Interviewer: The target is a bacterial HTH hxlR-type domain-containing protein: MAGNKFQTQDMMARCVPMTSVQAVLGGKWKILILWYIAFYKVQRFGQLMRRLDGITQSSLTKQLRELEQDGFLHREIYKEIPPKVEYSLTELGQSFTPILNQMMIWSEAHLCPPDYINPFGEDRTLPE

The starting nanobody, numbered sequentially along its chain, is: EVQLVESGGGLVQAGGSLRLSCVASGIEITLDLLAWYRQPPGNERDWVATIYGDDTKLADSVKGRFTVSRDNAKNTLYLQMNSLEPEDTATYYCWDVTAEIWGQGTLVTVSS

Here is the predicted structure of the unmutated complex.
């Protein structure tokens, strides 16, 4: 069986769903990358570098390529002048946003101080 | 450490040719949008050429005289410059647009 994709009811019976999630979204950066791209709609490499404190250029390159290969990100190439490259969520990536919202809400409730005020205010959840 | 290093610049007479190289280390550039820019003395950087996969685009001022290419096995971007004119005098920079990394530049001087 190639990859971690779900295909049939029989394949779903043999699937280990949380192992699959860990395989495609595990690590230090991928969930956060998805959140920033979902929140801001479109991001360029340099914007992500500035938001992801401590990430190296080689690591961000690898993370973005893996997320694109796994079907979460769309890379748009603009060959105009000046040239640019933008990242946005695919349909699959967008389907993950309710889960990202729950992670943010859970973290706000359990991992932040009791008097924490979210700097994004009313807009702290990702758009549908 | 991620670096782009240009080479191949120098002094050449008008009508001559040069081939610039840009070698990447610390990342693979084979899947990236890559570009050449140039900065004439005392001026802003101007776009020269772009390459993505097999697709290339050149500025009108260099079209027919310059060619952009790459060698994926050597992780290297090239700019072949033919029929050079004094107006081509500039520092030439490679740019990995995808990774947003600039090289440090190589000087090209075209004498009349």
């Amino acid at each position: 069986m190639a990859g971690n994709k779900f295909q049939t009811q029989d394949m779903m019976a043999r699937c280990v769903p949380m192992t699959s999630v860990q395989a495609v979204l595990g690590g230090k950066w991928k969930i956060l990358i998805l959140w920033y791209i979902a929140f801001y709609k479109v991001q360029r490499f340099g914007q992500l570098m500035r938001r992801l404190d401590g990430i190296t250029q080689s690591s961000l390159t690898k993370q973005l390529r893996e997320l694109e290969q796994d079907g979460f990100l769309h890379r748009e190439i603009y060959k105009e002048i000046p040239p640019k490259v933008e990242y946005s969520l695919t349909e699959l990536g967008q389907s993950f946003t309710p889960i990202l919202n729950q992670m943010m809400i859970w973290s706000e409730a359990h991992l932040c101080p009791p008097d924490y005020i979210n700097p994004f205010g009313e807009d702290r959840t990702l758009p549908e | 450490e991620v670096q782009l290093v240009e080479s191949g610049g120098g002094l050449v007479q008008a009508g001559g040719s040069l081939r610039l190289s840009c070698v990447a280390s610390g990342i693979e550039i084979t899947l990236d949008l890559l570009a050449w820019y140039r900065q004439p003395p005392g001026n802003e950087r101007d776009w020269v050429a772009t390459i993505y996969g097999d697709d290339t685009k050149l500025a009108d001022s260099v079209k027919g005289r310059f060619t952009v290419s790459r060698d994926n096995a050597k992780n290297t971007l090239y700019l072949q410059m033919n029929s050079l004119e004094p107006e081509d005098t500039a520092t030439y920079y490679c740019w990995d647009v995808t990774a947003e990394i600039w090289g440090q530049g190589t000087l090209v001087t075209v004498s009349s």

Every structure and outcome here is a computed prediction, not a laboratory measurement.

The first mutant is T98D in CDR3, where threonine grazes the target's F45, R75, V85 and Y87. What happens?

Designer: It ranks worse than the starting design, our reference. No reliable binding pose emerges, and the old contacts don't explain why.

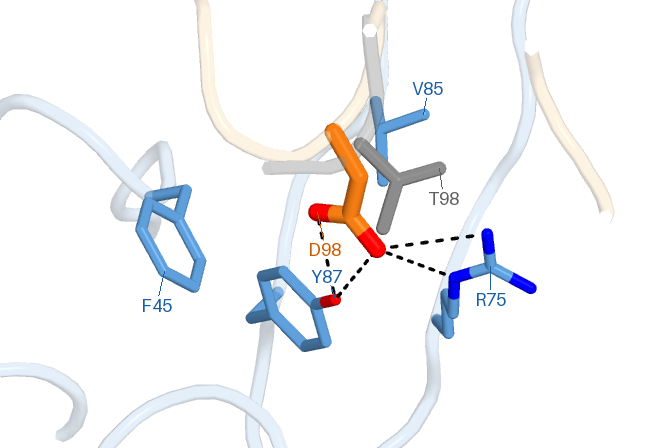
T98D near target F45, R75, V85 and Y87, with the old side chain gray, the new orange and target residues blue. Throughout, dashed lines are the polar contacts of just the one model drawn; the text goes by what most predictions agree on, which may be fewer bonds.

Interviewer: What about D32Y, Y52R, V97I and T98I together? D32 forms a salt bridge with target R65, Y52 lies against target I77 and K79, and V97 against target P83 and K84.

Designer: Predicted binding is far weaker, with no dependable pose. Losing the salt bridge may contribute, but no substitution is isolated.

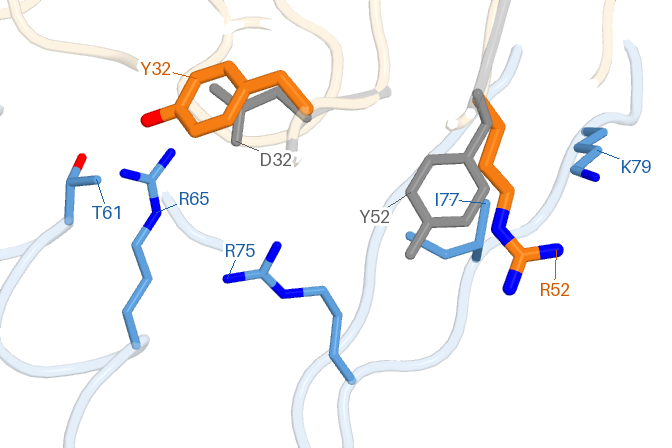
Y52R and D32Y overlaid on the reference pose, with target T61, R65, R75, I77 and K79.

Interviewer: And Y52D alone, replacing the CDR2 ring beside target I77 and K79?

Designer: It ranks far worse and cannot be placed confidently. Aspartate probably cannot replace the ring's packing.

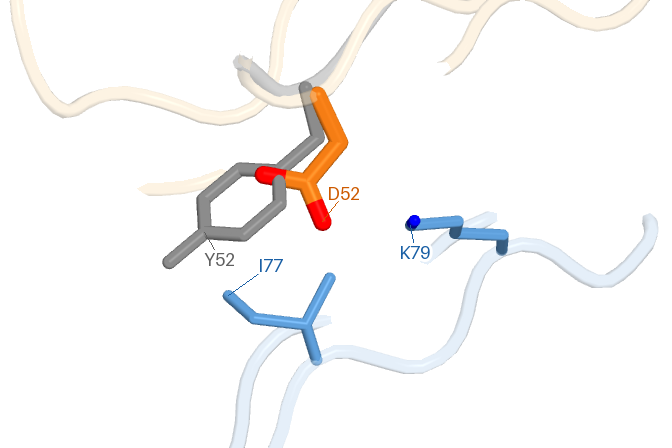
Y52D overlaid on the reference pose, with target I77 and K79.

Interviewer: Y52F offers those same neighbors a ring without the hydroxyl. How does it fare?

Designer: Predicted binding is much weaker, and the pose uncertain. The hydroxyl seems to matter, although the reference shows no hydrogen bond from it to the target.

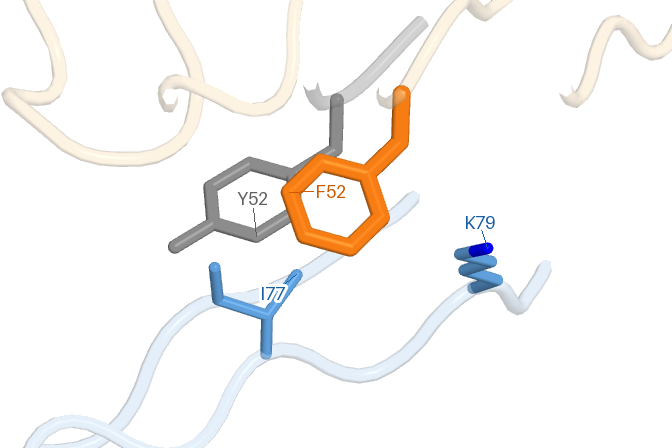
Y52F beside target I77 and K79.

Interviewer: What does D32A do in CDR1, where aspartate pairs with target R65?

Designer: It is expected to reduce affinity sharply. No clear pose remains, suggesting that this charge pair anchors the loop.

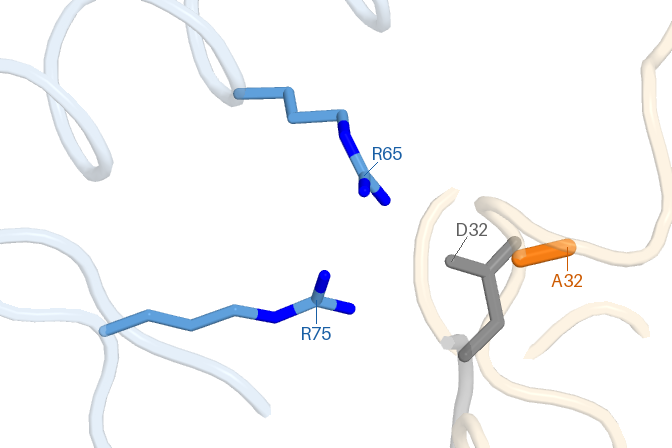
D32A with target R65 and R75.

Interviewer: In CDR2, D55 makes a salt bridge with target K79. What about D55P?

Designer: The mutant ranks far worse, with no settled placement. Proline removes the charge and restricts the backbone, and either could be responsible.

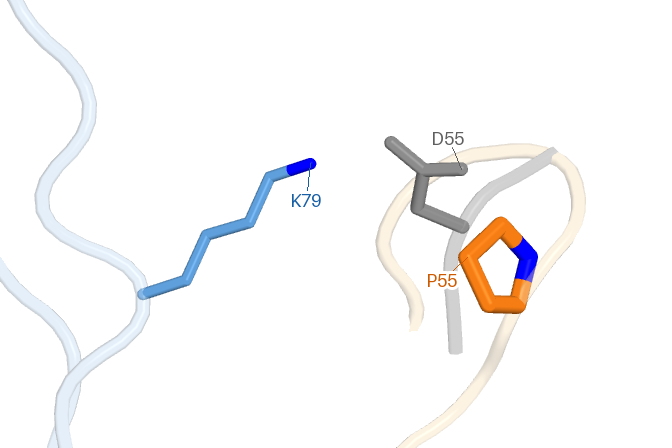
D55P beside target K79.

Interviewer: Next come E28D, L33Y, T98D and A99I. E28's backbone hydrogen-bonds to target R65, and L33 rests on target I77, P83 and V85. T98 makes only glancing contacts, as does A99 with target F45, Q57 and T61.

Designer: The modelled interface improves, and this becomes the reference. D28 keeps the backbone bond. Y33 retains leucine's contacts, adds target Y78 and K79, and hydrogen-bonds to Y78's backbone. D98 forms a salt bridge with target R75 and touches V85, while I99 meets target F45.

Elsewhere, binder I27 reaches target T61, binder T50 meets target P83, and binder Y52 hydrogen-bonds to target R75. Binder Y52, W95 and I101 lose their packing against target K79, P83 and Q57, respectively. The added polar bonds plausibly help, but no substitution earns sole credit. Since T98D alone ranks worse, its effect apparently depends on its companions.

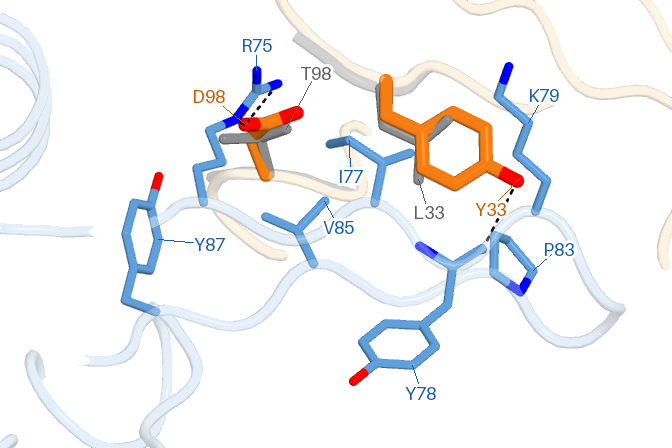
L33Y and T98D among target R75, I77, Y78, K79, P83, V85 and Y87.

Interviewer: What about L31N in CDR1, where leucine's backbone hydrogen-bonds to target R75?

Designer: Predicted binding is stronger, so N31 joins the reference. The backbone bond persists, and the contacts don't explain the gain.

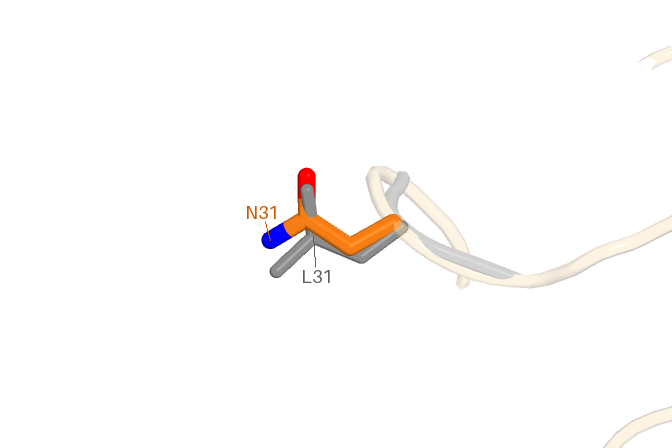
L31N, with no target residue close enough to draw.

Interviewer: D98E lengthens the acid that contacts target R75 and V85. What follows?

Designer: The modelled interface deteriorates greatly. E98 keeps both partners and hydrogen-bonds to target Y87, and binder E1 bonds to target S58. However, binder V97 loses target V85, and binder E100 stops packing against target R44 and F45. The extra length may displace the neighboring CDR3 residues.

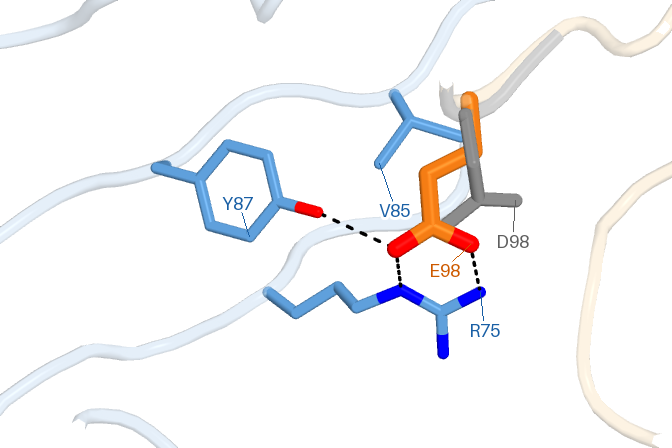
D98E with target R75, V85 and Y87.

Interviewer: Consider D32N, Y33H, T50V and D98W. The two aspartates pair with target R65 and R75, while Y33 and T50 share target P83.

Designer: That ranks far worse, without a trustworthy pose. Removing both acids that face arginines is a plausible cause, though the effects cannot be separated.

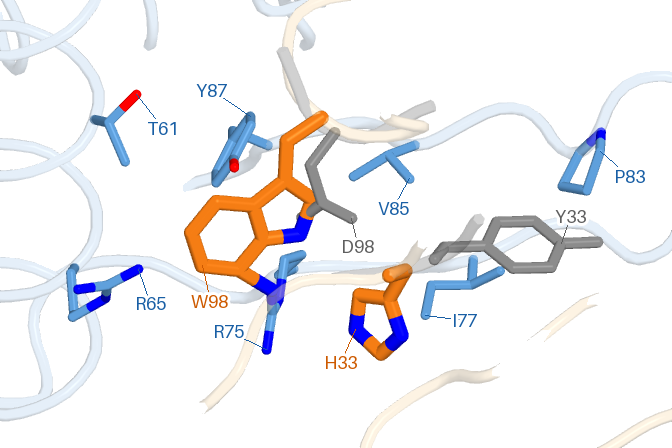
Y33H and D98W among target T61, R65, R75, I77, P83, V85 and Y87.

Interviewer: And D32T, Y33E, E100Y and I101V? Besides the CDR1 contacts, this involves E100, which pairs with target R44, lies against F45 and bonds to G46's backbone. I101 only brushes target Q57.

Designer: Predicted binding is far weaker, and the placement unresolved. Giving up salt bridges and aromatic packing together probably costs too much.

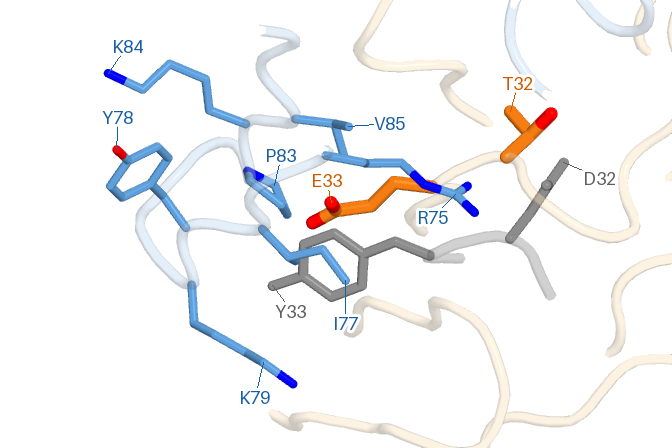
Y33E and D32T with target R75, I77, Y78, K79, P83, K84 and V85.

Interviewer: What of D28S, Y33I, Y52S and I99L? D28's backbone bonds to target R65, both tyrosines touch target I77, and I99 sits against target F45 and T61.

Designer: The set is expected to reduce affinity greatly. No convincing pose appears, perhaps because both rings and their hydrogen bonds are gone.

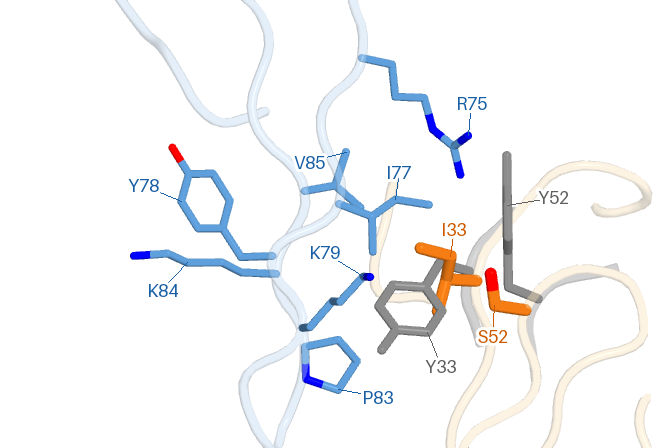
Y33I and Y52S with target R75, I77, Y78, K79, P83, K84 and V85.

Interviewer: D98Y puts a ring where aspartate meets target R75 and V85. How does it rank?

Designer: Far worse, with no reliable pose. Tyrosine cannot form the salt bridge and may be too bulky here.

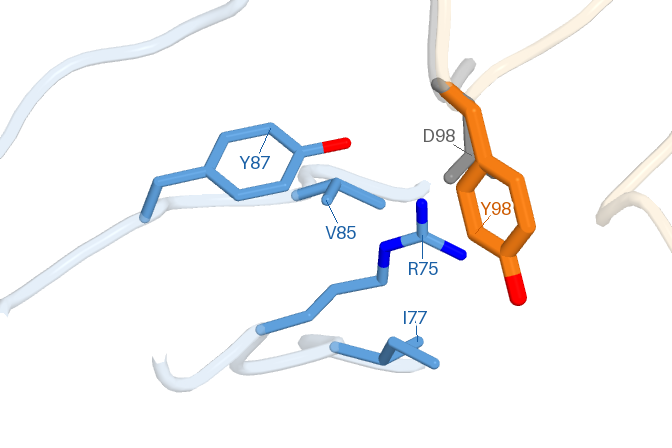
D98Y near target R75, I77, V85 and Y87.

Interviewer: V97 in CDR3 lies against target P83, K84 and V85. What does V97A do?

Designer: The modelled interface deteriorates sharply. Of those partners, alanine keeps only P83, which binder Y37 now also touches, and Y33 loses its bond to target Y78. Valine's branches probably fill space that keeps the surfaces aligned.

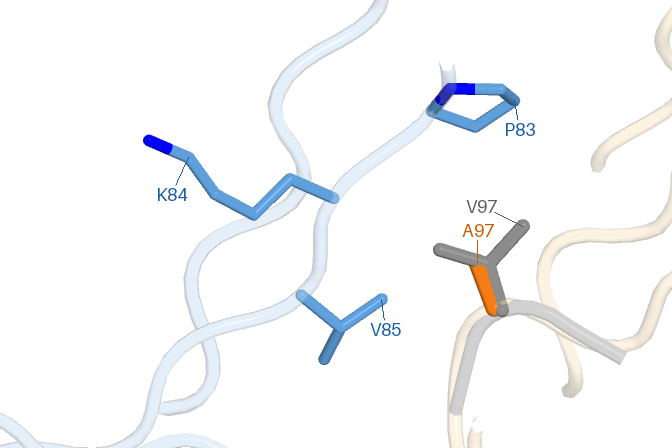
V97A beside target P83, K84 and V85.

Interviewer: Now take Y33P, T50L, Y52F and I101V. The tyrosines hydrogen-bond to target Y78 and R75, T50 touches target P83, and I101 skims target Q57.

Designer: Predicted binding is much weaker. P33 retains only target I77 and V85. L50 touches target K79 and P83, F52 touches target I77 and K79, and V101 stays marginal. Binder D32 gains a salt bridge to target R75 and binder D98 engages target Y87, but binder V97 and E100 lose some packing. The additions seemingly cannot offset that and the missing tyrosine bonds.

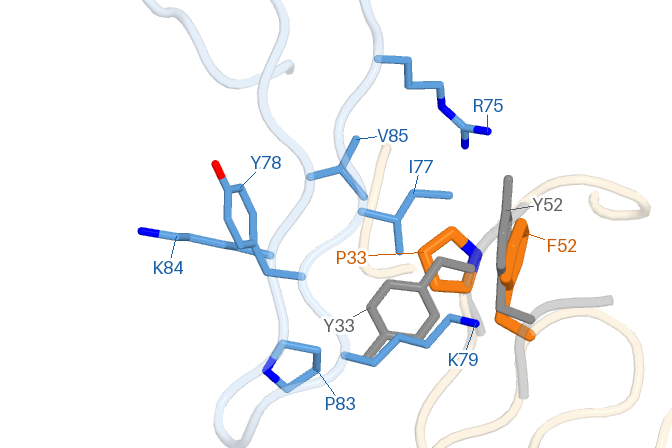
Y33P and Y52F with target R75, I77, Y78, K79, P83, K84 and V85.

Interviewer: And N31M, where asparagine's backbone bonds to target R75?

Designer: It ranks worse. The bond survives, but binder E100 loses contact with target F45. With leucine and methionine both behind asparagine, a small polar side chain may suit this loop.

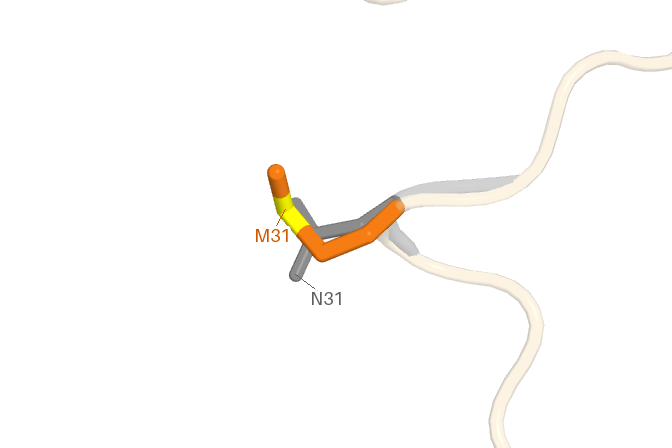
N31M, with no target residue near enough to show.

Interviewer: What about Y33E alone? The tyrosine spans target I77, Y78, K79, P83 and V85.

Designer: A large drop in affinity is expected, and the pose is uncertain. Glutamate is probably a poor cover for this largely nonpolar patch.

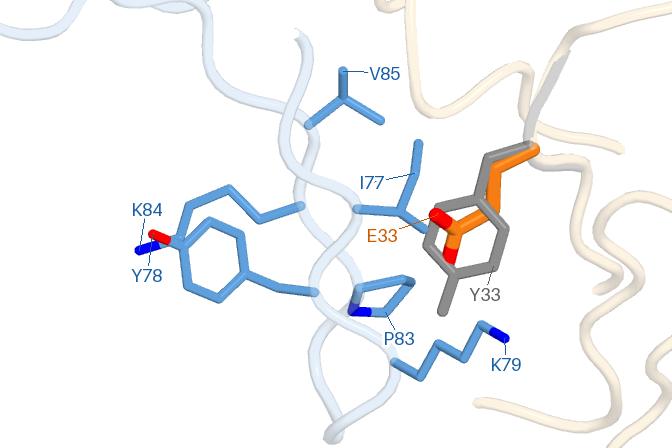
Y33E overlaid on the reference pose, with target I77, Y78, K79, P83, K84 and V85.

Interviewer: I101Y enlarges a CDR3 residue that scarcely reaches target Q57. What changes?

Designer: Predicted binding is about the same, so the reference stays. Y101 rests against target Q57 while binder E100 loses target F45, possibly an even trade.

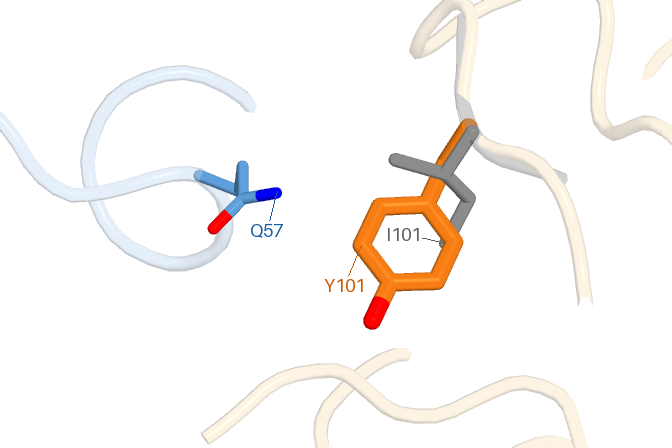
I101Y beside target Q57.

Interviewer: How about Y52D, K57L, L58Y and I99V? Y52 contacts target R75 and I77, K57 grazes target K79, L58 has no steady partner, and I99 meets target F45 and T61.

Designer: The mutant ranks far worse. D52 forms a salt bridge with target K79, which L57 also touches. Y58 finds no steady partner, and V99 keeps isoleucine's contacts. Binder Y33 loses its bond to target Y78, and binder T50 loses target P83. Y52D is the likeliest cause, given its earlier result alone.

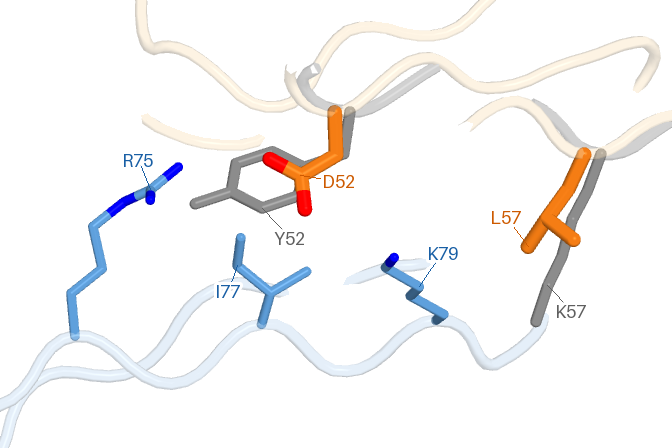
Y52D and K57L with target R75, I77 and K79.

Interviewer: Which design is best overall?

Designer: The one carrying E28D, L31N, L33Y, T98D and A99I, which ranks far better than the start and has a confidently predicted interface: EVQLVESGGGLVQAGGSLRLSCVASGIDITNDYLAWYRQPPGNERDWVATIYGDDTKLADSVKGRFTVSRDNAKNTLYLQMNSLEPEDTATYYCWDVDIEIWGQGTLVTVSS

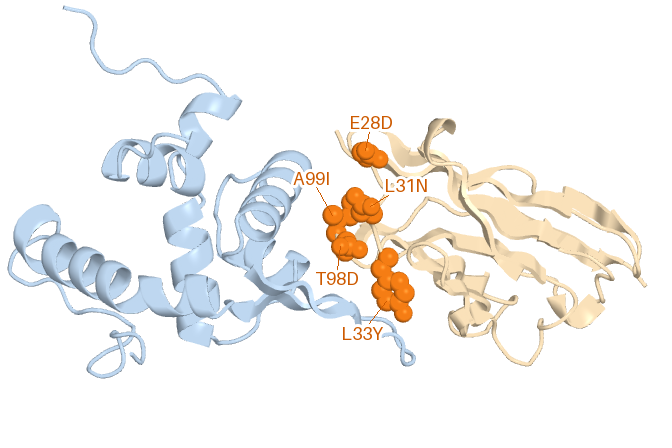
The final complex, with the target pale blue, the binder pale orange and side chains that differ from the start as orange spheres.

Interviewer: What does this target want from a binder?

Designer: The predictions favor acids facing its basic residues: binder D32, D55, D98 and E100 against target R65, K79, R75 and R44, respectively. At 98 they prefer short aspartate to glutamate or tyrosine, though its benefit appears only alongside other substitutions.

They also favor tyrosines at binder 33 and 52, which combine packing around target I77 with hydrogen bonds, and valine at 97 against target P83, K84 and V85. Asparagine suits binder 31, and I99 provides nonpolar contact with target F45 and T61, while binder 101 tolerates isoleucine or tyrosine. They argue against removing the acids, replacing either interface tyrosine or shrinking V97, even when new contacts appear elsewhere.